Side-chain swaps in a nanobody against a PD(D/E)XK endonuclease domain

The nanobody covers a largely nonpolar surface on its target, a PD(D/E)XK endonuclease domain-containing protein. This surface takes in a helix near the N-terminus and a neighboring turn flanked by tyrosines. Nothing here was made or assayed, so all structures and effects on binding are computed.

Target: MAHETAKVGAVSEQLAVAILMANGWDVNIPVAVEAYDLIAEDPEDKRLKRIQVKTVKVRKDAGNKGQLVIKGVKSSGKVYTEDEAHYLAGLYGTYLFLVPNTGQTEYAAKDATQACKKWRTLTLDKRN

Starting nanobody: QVQLVESGGGSVQAGGSLRLSCVASGDINLIFLMGWFRQAPGKEREGVAALIPFNGRTYYADSVKGRFTVSLDNAKNTVYLQMNSLKPEDTALYYCAAVGPGVKNVYDPDEYDYWGQGTQVTVSA

Here is the predicted structure of the unmutated complex.
Amino acid sequence: MAHETAKVGAVSEQLAVAILMANGWDVNIPVAVEAYDLIAEDPEDKRLKRIQVKTVKVRKDAGNKGQLVIKGVKSSGKVYTEDEAHYLAGLYGTYLFLVPNTGQTEYAAKDATQACKKWRTLTLDKRN
Amino acid sequence: QVQLVESGGGSVQAGGSLRLSCVASGDINLIFLMGWFRQAPGKEREGVAALIPFNGRTYYADSVKGRFTVSLDNAKNTVYLQMNSLKPEDTALYYCAAVGPGVKNVYDPDEYDYWGQGTQVTVSA
Repeated sequence: MAHETAKVGAVSEQLAVAILMANGWDVNIPVAVEAYDLIAEDPEDKRLKRIQVKTVKVRKDAGNKGQLVIKGVKSSGKVYTEDEAHYLAGLYGTYLFLVPNTGQTEYAAKDATQACKKWRTLTLDKRN
Repeated sequence: QVQLVESGGGSVQAGGSLRLSCVASGDINLIFLMGWFRQAPGKEREGVAALIPFNGRTYYADSVKGRFTVSLDNAKNTVYLQMNSLKPEDTALYYCAAVGPGVKNVYDPDEYDYWGQGTQVTVSA
């Protein structure tokens, strides 16, 4: 209550958009604002994709220490269905992992090296 | 894995200036936010200033606002803290810190993952 709090969450979403655009995606933000919902044209197949932006979590428990996790659930606890999102876009530093949504509650990689191998990975180029 | 190395500390009389530097190396793509913290003897570590490299947004604690300036040299992966109008109360060990996205309070040291070893600033009356 007495702590001064500075929120930076909106900048994280802006970073995800910048990464997508730097990698040739044509990003559209819906007129009816819903957090983390982007519709973007994928440069590889020229199809529109619904994208939910997530922050990658890093597990700290001894059995799973260092594991990267992207949650596939809404604040309600329900999964994003395949009709709601094509990708969960996990923001990890300035890396963006595009995880195909298969209706799971979470998606994991044992470390960043495995994440880059198993998921399409976008980074900022020389430009933002 | 990110390494942070501070430099530029020293002794100065009240009213003087110092410029601290923090060089980031390793996987700098992991950095979303860089911050300066300080710890005076017998006190808790406190946030002083912070900067988001992606868009240049800066944050300052009330106690240093108008006196300290944080800036970034992207080509050198270096963040600076220009400290002007120094007071004896600014005497502390100054730390550079960094963290990925998802931070809620830029002044909270518990939210930062990467830390330098610190550089001493001493301001005499």

Residues are numbered sequentially along each chain, without an antibody numbering scheme. Every swap is in the nanobody and is made on the reference, the best design so far, beginning with the starting sequence.

Phe32 in CDR1 lies against the target's Val8, Val11, Ser12 and Leu15, while Val106 in CDR3 just grazes Val8. What happens with Phe32Met and Val106Pro together?

Prediction: The design underperforms in silico, and its position on the target becomes uncertain. Methionine may cover the helix less well than a flat ring, or proline may distort CDR3; the effects cannot be separated.

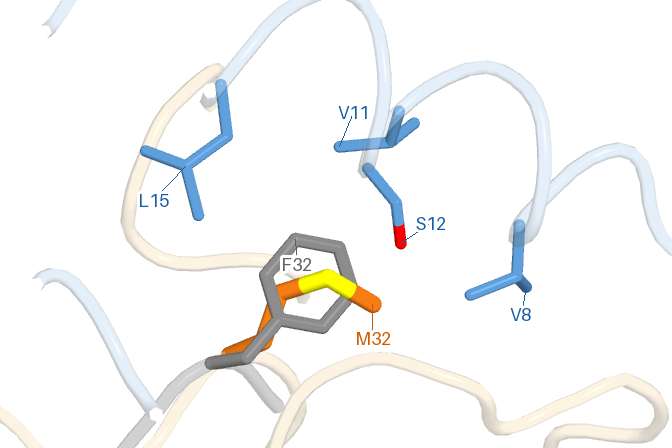
Phe32Met beside target Val8, Val11, Ser12 and Leu15, with the old side chain gray, the new one orange and target residues blue. Here and below, any dashes link polar atoms that lie close in one sampled model; the discussion ignores those that don't recur across predictions.

Phe54 in CDR2 rests on Val11, Gln14, Leu15 and Ala18 of the target helix. How does Phe54Leu compare?

Prediction: The swap is predicted to weaken binding, and no reliable binding mode emerges. Leucine is also hydrophobic, so the likely loss is the broad aromatic face.

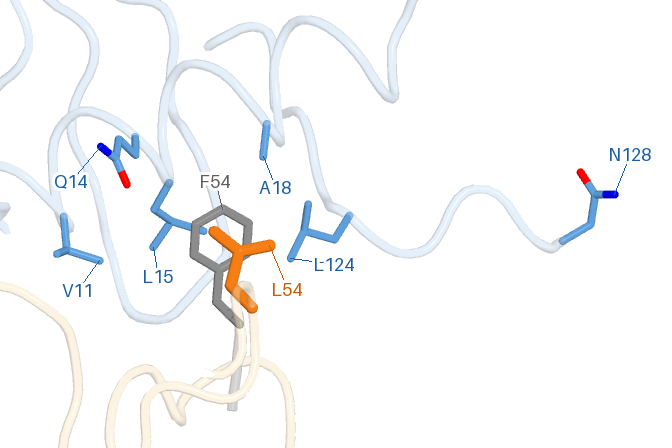
Phe54Leu with target Val11, Gln14, Leu15 and Ala18.

Gly100 in CDR3 has no lasting contact with the target. What does Gly100Ala do?

Prediction: Predicted affinity rises sharply, and this design becomes the reference. Ala100 meets the target's Tyr92 and forms a backbone-to-backbone hydrogen bond with Gly93. Its methyl group probably both adds nonpolar contact and restrains the loop. Elsewhere, nanobody Asn29 reaches Thr123, Phe32 reaches Gly93 and Pro101 reaches Tyr92. In exchange, Phe32 leaves Ser12, Phe54 leaves Val11 and Tyr59 leaves Val8.

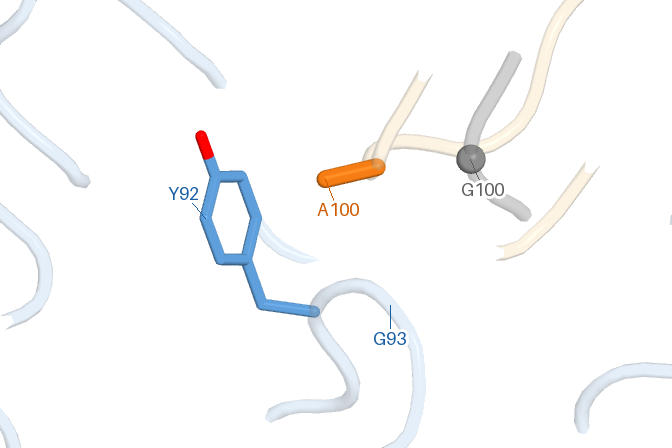
Gly100Ala with target Tyr92 and Gly93.

Asn105, also in CDR3, makes no consistent target contact. What follows from Asn105Leu?

Prediction: The design underperforms badly in silico. Leu105 only brushes the target's Thr5, so the contacts do not explain the loss. Asparagine may support a loop shape that leucine disfavors.

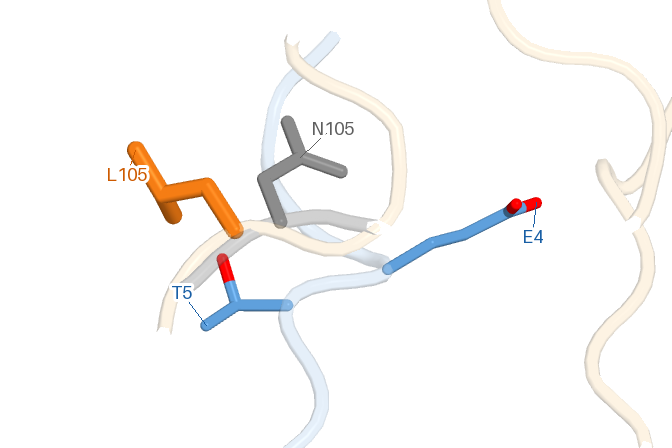
Asn105Leu with target Glu4 and Thr5.

Ile31 in CDR1 makes only light contact with the target's Gly93 and Thr94. What is the effect of Ile31Ala?

Prediction: The swap is predicted to be very harmful, leaving the docking in doubt. Since isoleucine contributes so little directly, its bulk may instead brace CDR1 and position its neighbors.

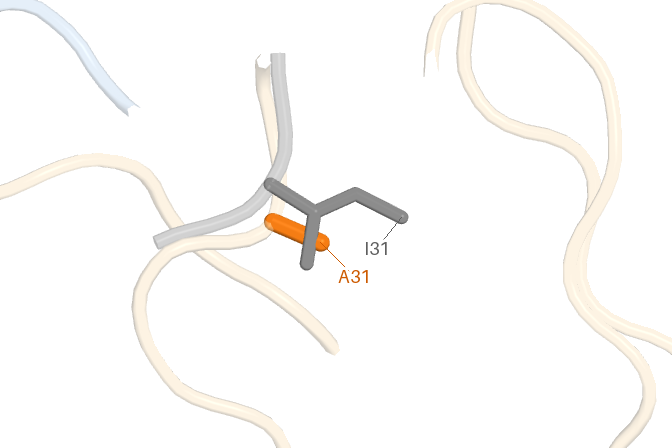
Ile31Ala, with no target residue near enough to be drawn.

In CDR3, Val103 skims the target's Val8 and Lys104 skims Thr5. How do Val103Pro and Lys104Asp fare together?

Prediction: The pair is predicted to strengthen binding greatly, and both swaps join Ala100 in the reference. Pro103 settles against Val8, while Asp104 lightly touches the target's Ala6 and Lys7. Nanobody Ile52 gains contact with Val8, Tyr59 hydrogen-bonds to the Lys7 backbone, and Val106 pairs backbone to backbone with Ala6. Proline may fix the loop's shape, and aspartate may suit the positive charge of Lys7, but neither can take the credit alone.

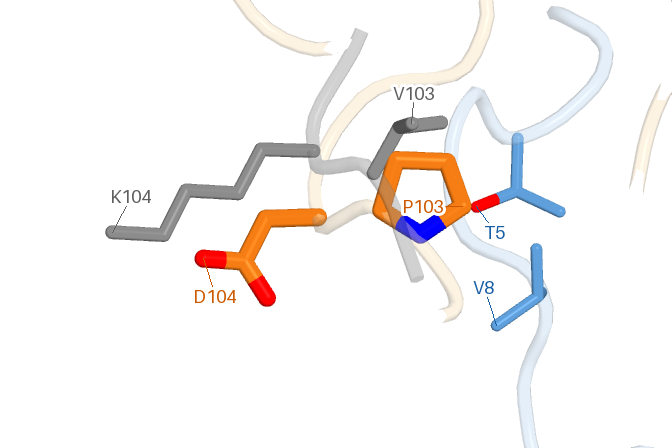
Val103Pro and Lys104Asp with target Thr5 and Val8.

Tyr107 in CDR3 leans on the target's Ala6, and Asp113 in the same loop forms a salt bridge with the target's Lys60. What comes of Tyr107Phe with Asp113Glu?

Prediction: Predicted affinity hardly moves, so the reference stays. Phe107 retains only a glancing contact with Ala6, and Glu113 loses the salt bridge and grazes Tyr92. Nanobody Tyr59 picks up Thr5. The weakened contacts are probably minor, or else offset by that gain.

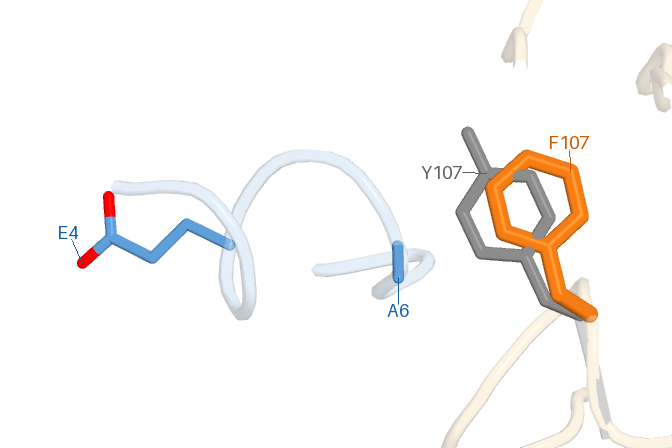
Tyr107Phe with target Glu4 and Ala6.

In the current reference, Phe54 covers the target's Gln14, Leu15 and Ala18. How does Phe54Ile perform?

Prediction: Predicted affinity falls steeply. Ile54 keeps Leu15 and reaches the target's Leu124, but gives up Gln14 and Ala18. As with leucine, a branched aliphatic side chain seems unable to span the helix as a ring does.

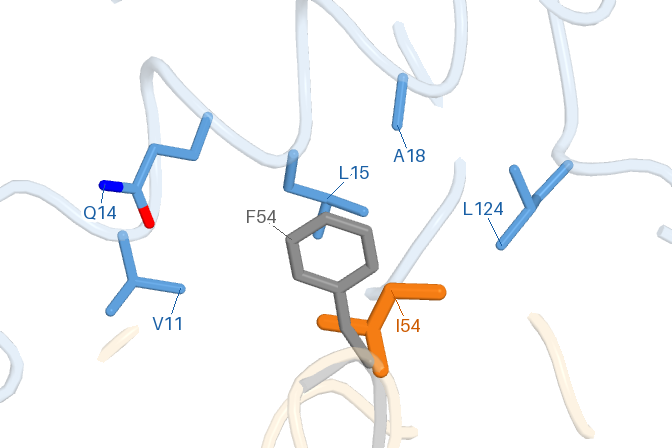
Phe54Ile with target Gln14, Leu15, Ala18 and Leu124.

Arg57 in CDR2 sits loosely beside the target's Thr5, Lys7 and Val8. What does Arg57Asn change?

Prediction: The swap is predicted to be harmless but brings no gain, and it is not kept. Asn57 brushes Val11, while nanobody Val106 loses its hydrogen bond to Ala6 and Tyr107 loses its contact there. Neither arginine's charge nor these Ala6 contacts appear essential.

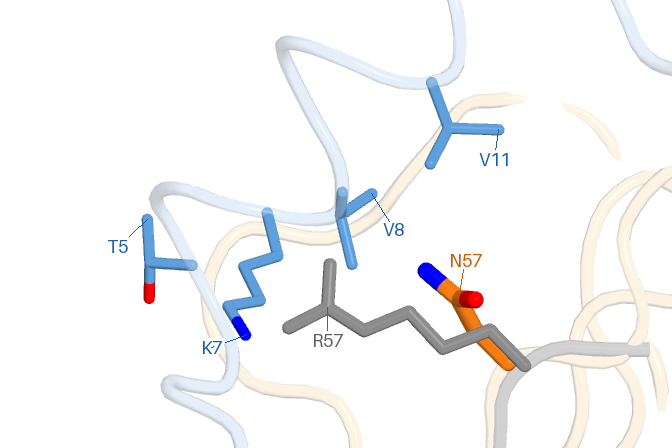
Arg57Asn with target Thr5, Lys7, Val8 and Val11.

Ala100 touches the target's Tyr92 and hydrogen-bonds through its backbone to Gly93. What about Ala100Pro?

Prediction: The design matches the reference in silico, and alanine stays. Pro100 preserves both interactions. Proline has no backbone NH to donate, so the bond presumably uses its carbonyl oxygen. Either residue offers a compact nonpolar side chain and less flexibility than glycine.

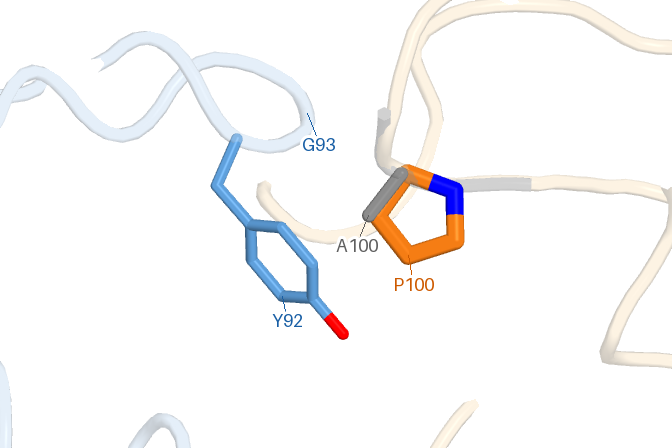
Ala100Pro with target Tyr92 and Gly93.

In CDR1, Asn29 hydrogen-bonds to the target's Thr94, including backbone to backbone, and contacts Tyr95 and Thr123. Leu30 lies against Tyr92 and Tyr95. What results from Asn29Val with Leu30Phe?

Prediction: The pair is predicted to weaken binding substantially. Val29 still bonds to Thr94 through its backbone and touches Tyr95, but it has no polar side chain and loses Thr123. Phe30 keeps both tyrosines and adds the target's Ala112. Nanobody Asp27, however, loses both its hydrogen bond and its packing with Tyr95. The missing amide or the larger ring may unsettle CDR1, and either swap could be responsible.

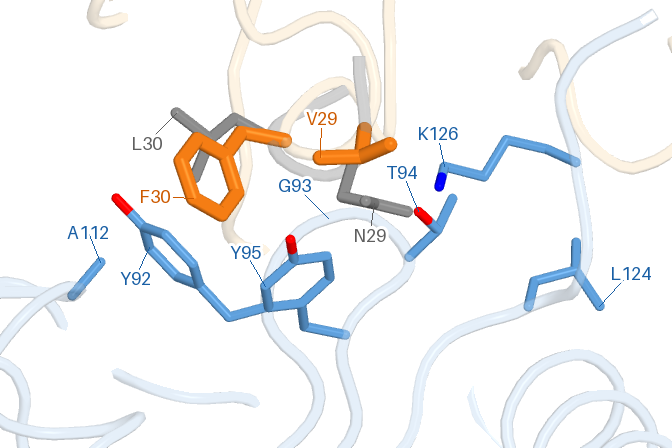
Asn29Val and Leu30Phe with target Tyr92, Thr94, Tyr95 and Ala112.

Asp113 is paired with the target's Lys60 in the reference. What does Asp113Glu do by itself?

Prediction: Binding is predicted to be essentially unchanged, and the swap is not adopted. The longer Glu113 again drops the salt bridge and just reaches Tyr92. The charge pair evidently adds little, perhaps because water competes for both partners.

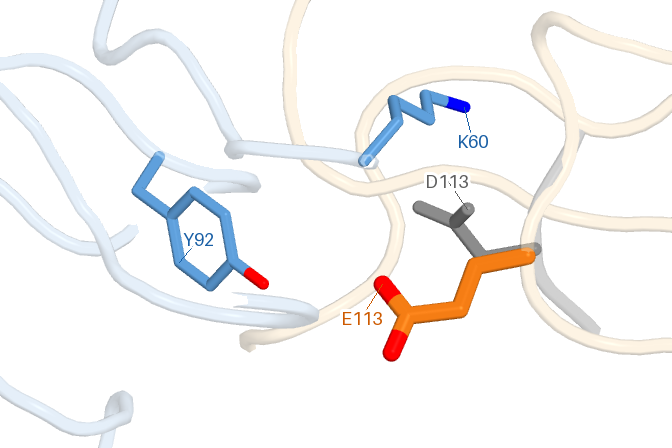
Asp113Glu with target Lys60 and Tyr92.

Asp27 in CDR1 rests against the target's Tyr95 and hydrogen-bonds to it, while Ile52 in CDR2 contacts Val8 and Val11. How do Asp27Trp and Ile52Trp fare together?

Prediction: The design underperforms by a wide margin in silico and cannot be placed reliably on the target. Trp27 removes a carboxylate that accepts a hydrogen bond, and Trp52 may crowd the helix. Either could account for the loss.

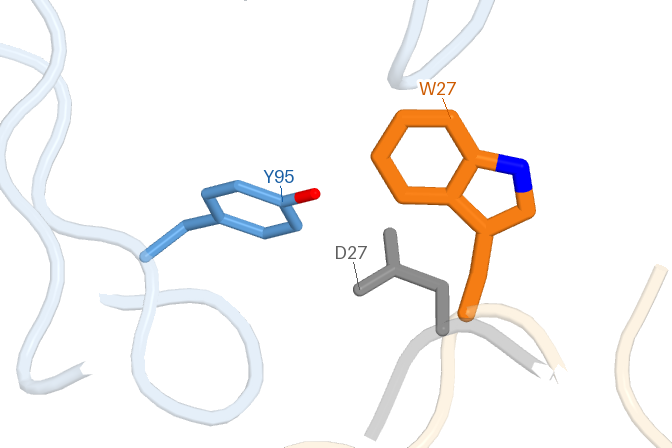
Asp27Trp near target Tyr95, with the variant superimposed on the earlier design's pose.

Phe54 still lies across the target's Gln14, Leu15 and Ala18. What is the effect of Phe54Tyr?

Prediction: Predicted affinity holds about level, and phenylalanine is retained. Tyr54 keeps these contacts and adds a hydrogen bond to the Gln14 backbone, which may only repay the cost of taking its hydroxyl out of water. Set beside leucine and isoleucine, this points to the aromatic ring as the feature that matters.

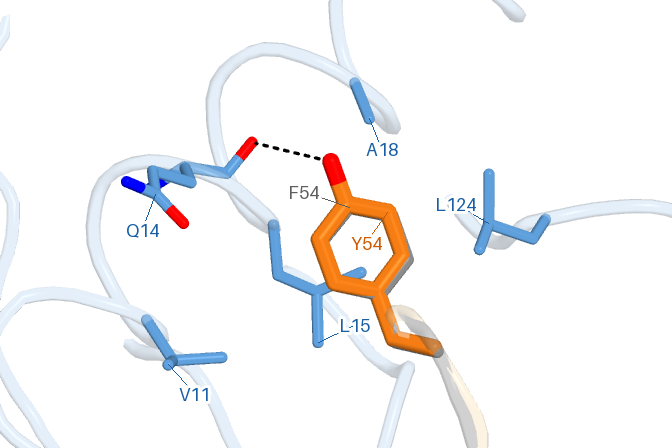
Phe54Tyr with target Gln14, Leu15 and Ala18.

Ala100 engages the target's Tyr92 and Gly93, and Pro103 sits against Val8. What happens with Ala100Gly and Pro103Val?

Prediction: These reversions are predicted to be very harmful, and the binding mode becomes uncertain. Asp104 is still present, so it cannot sustain the improvement alone. CDR3 probably loses both rigidity and nonpolar contact.

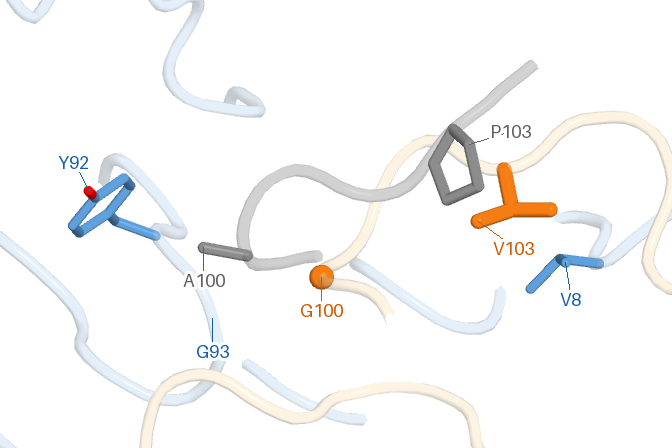
Ala100Gly and Pro103Val with target Val8, Tyr92 and Gly93.

The best design overall carries Gly100Ala, Val103Pro and Lys104Asp. It far outperforms the starting nanobody in silico, and its interface is modelled with confidence.

Final nanobody: QVQLVESGGGSVQAGGSLRLSCVASGDINLIFLMGWFRQAPGKEREGVAALIPFNGRTYYADSVKGRFTVSLDNAKNTVYLQMNSLKPEDTALYYCAAVAPGPDNVYDPDEYDYWGQGTQVTVSA

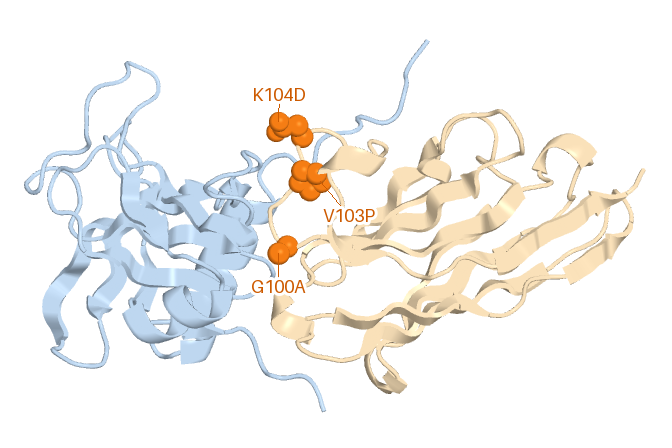
The final complex, with the target pale blue, the nanobody pale orange and side chains that differ from the start as orange spheres.

Against this target, the predictions favor nonpolar cover for the helix. Nanobody position 54 needs an aromatic ring, phenylalanine or tyrosine, over the target's Gln14, Leu15 and Ala18. Phe32 and Ile52 cover Val8 and Val11, though each was changed only as part of a pair.

They also favor a restrained CDR3, with alanine or proline at 100 against the target's Tyr92 and Gly93, and Pro103 with Asp104 near Ala6 to Val8. In CDR1, they support keeping polar Asp27 and Asn29 and aliphatic Leu30 along the target's Tyr92, Thr94 and Tyr95, again on evidence from paired swaps. Nanobody positions 57, 107 and 113 tolerate the changes tried.

The choices to avoid are glycine at 100, leucine or isoleucine at 54, and the paired bulky or nonpolar replacements at 27 and 52 or at 29 and 30. Ile31Ala and Asn105Leu are also predicted to be costly, which shows that a residue with little target contact is not necessarily free to change.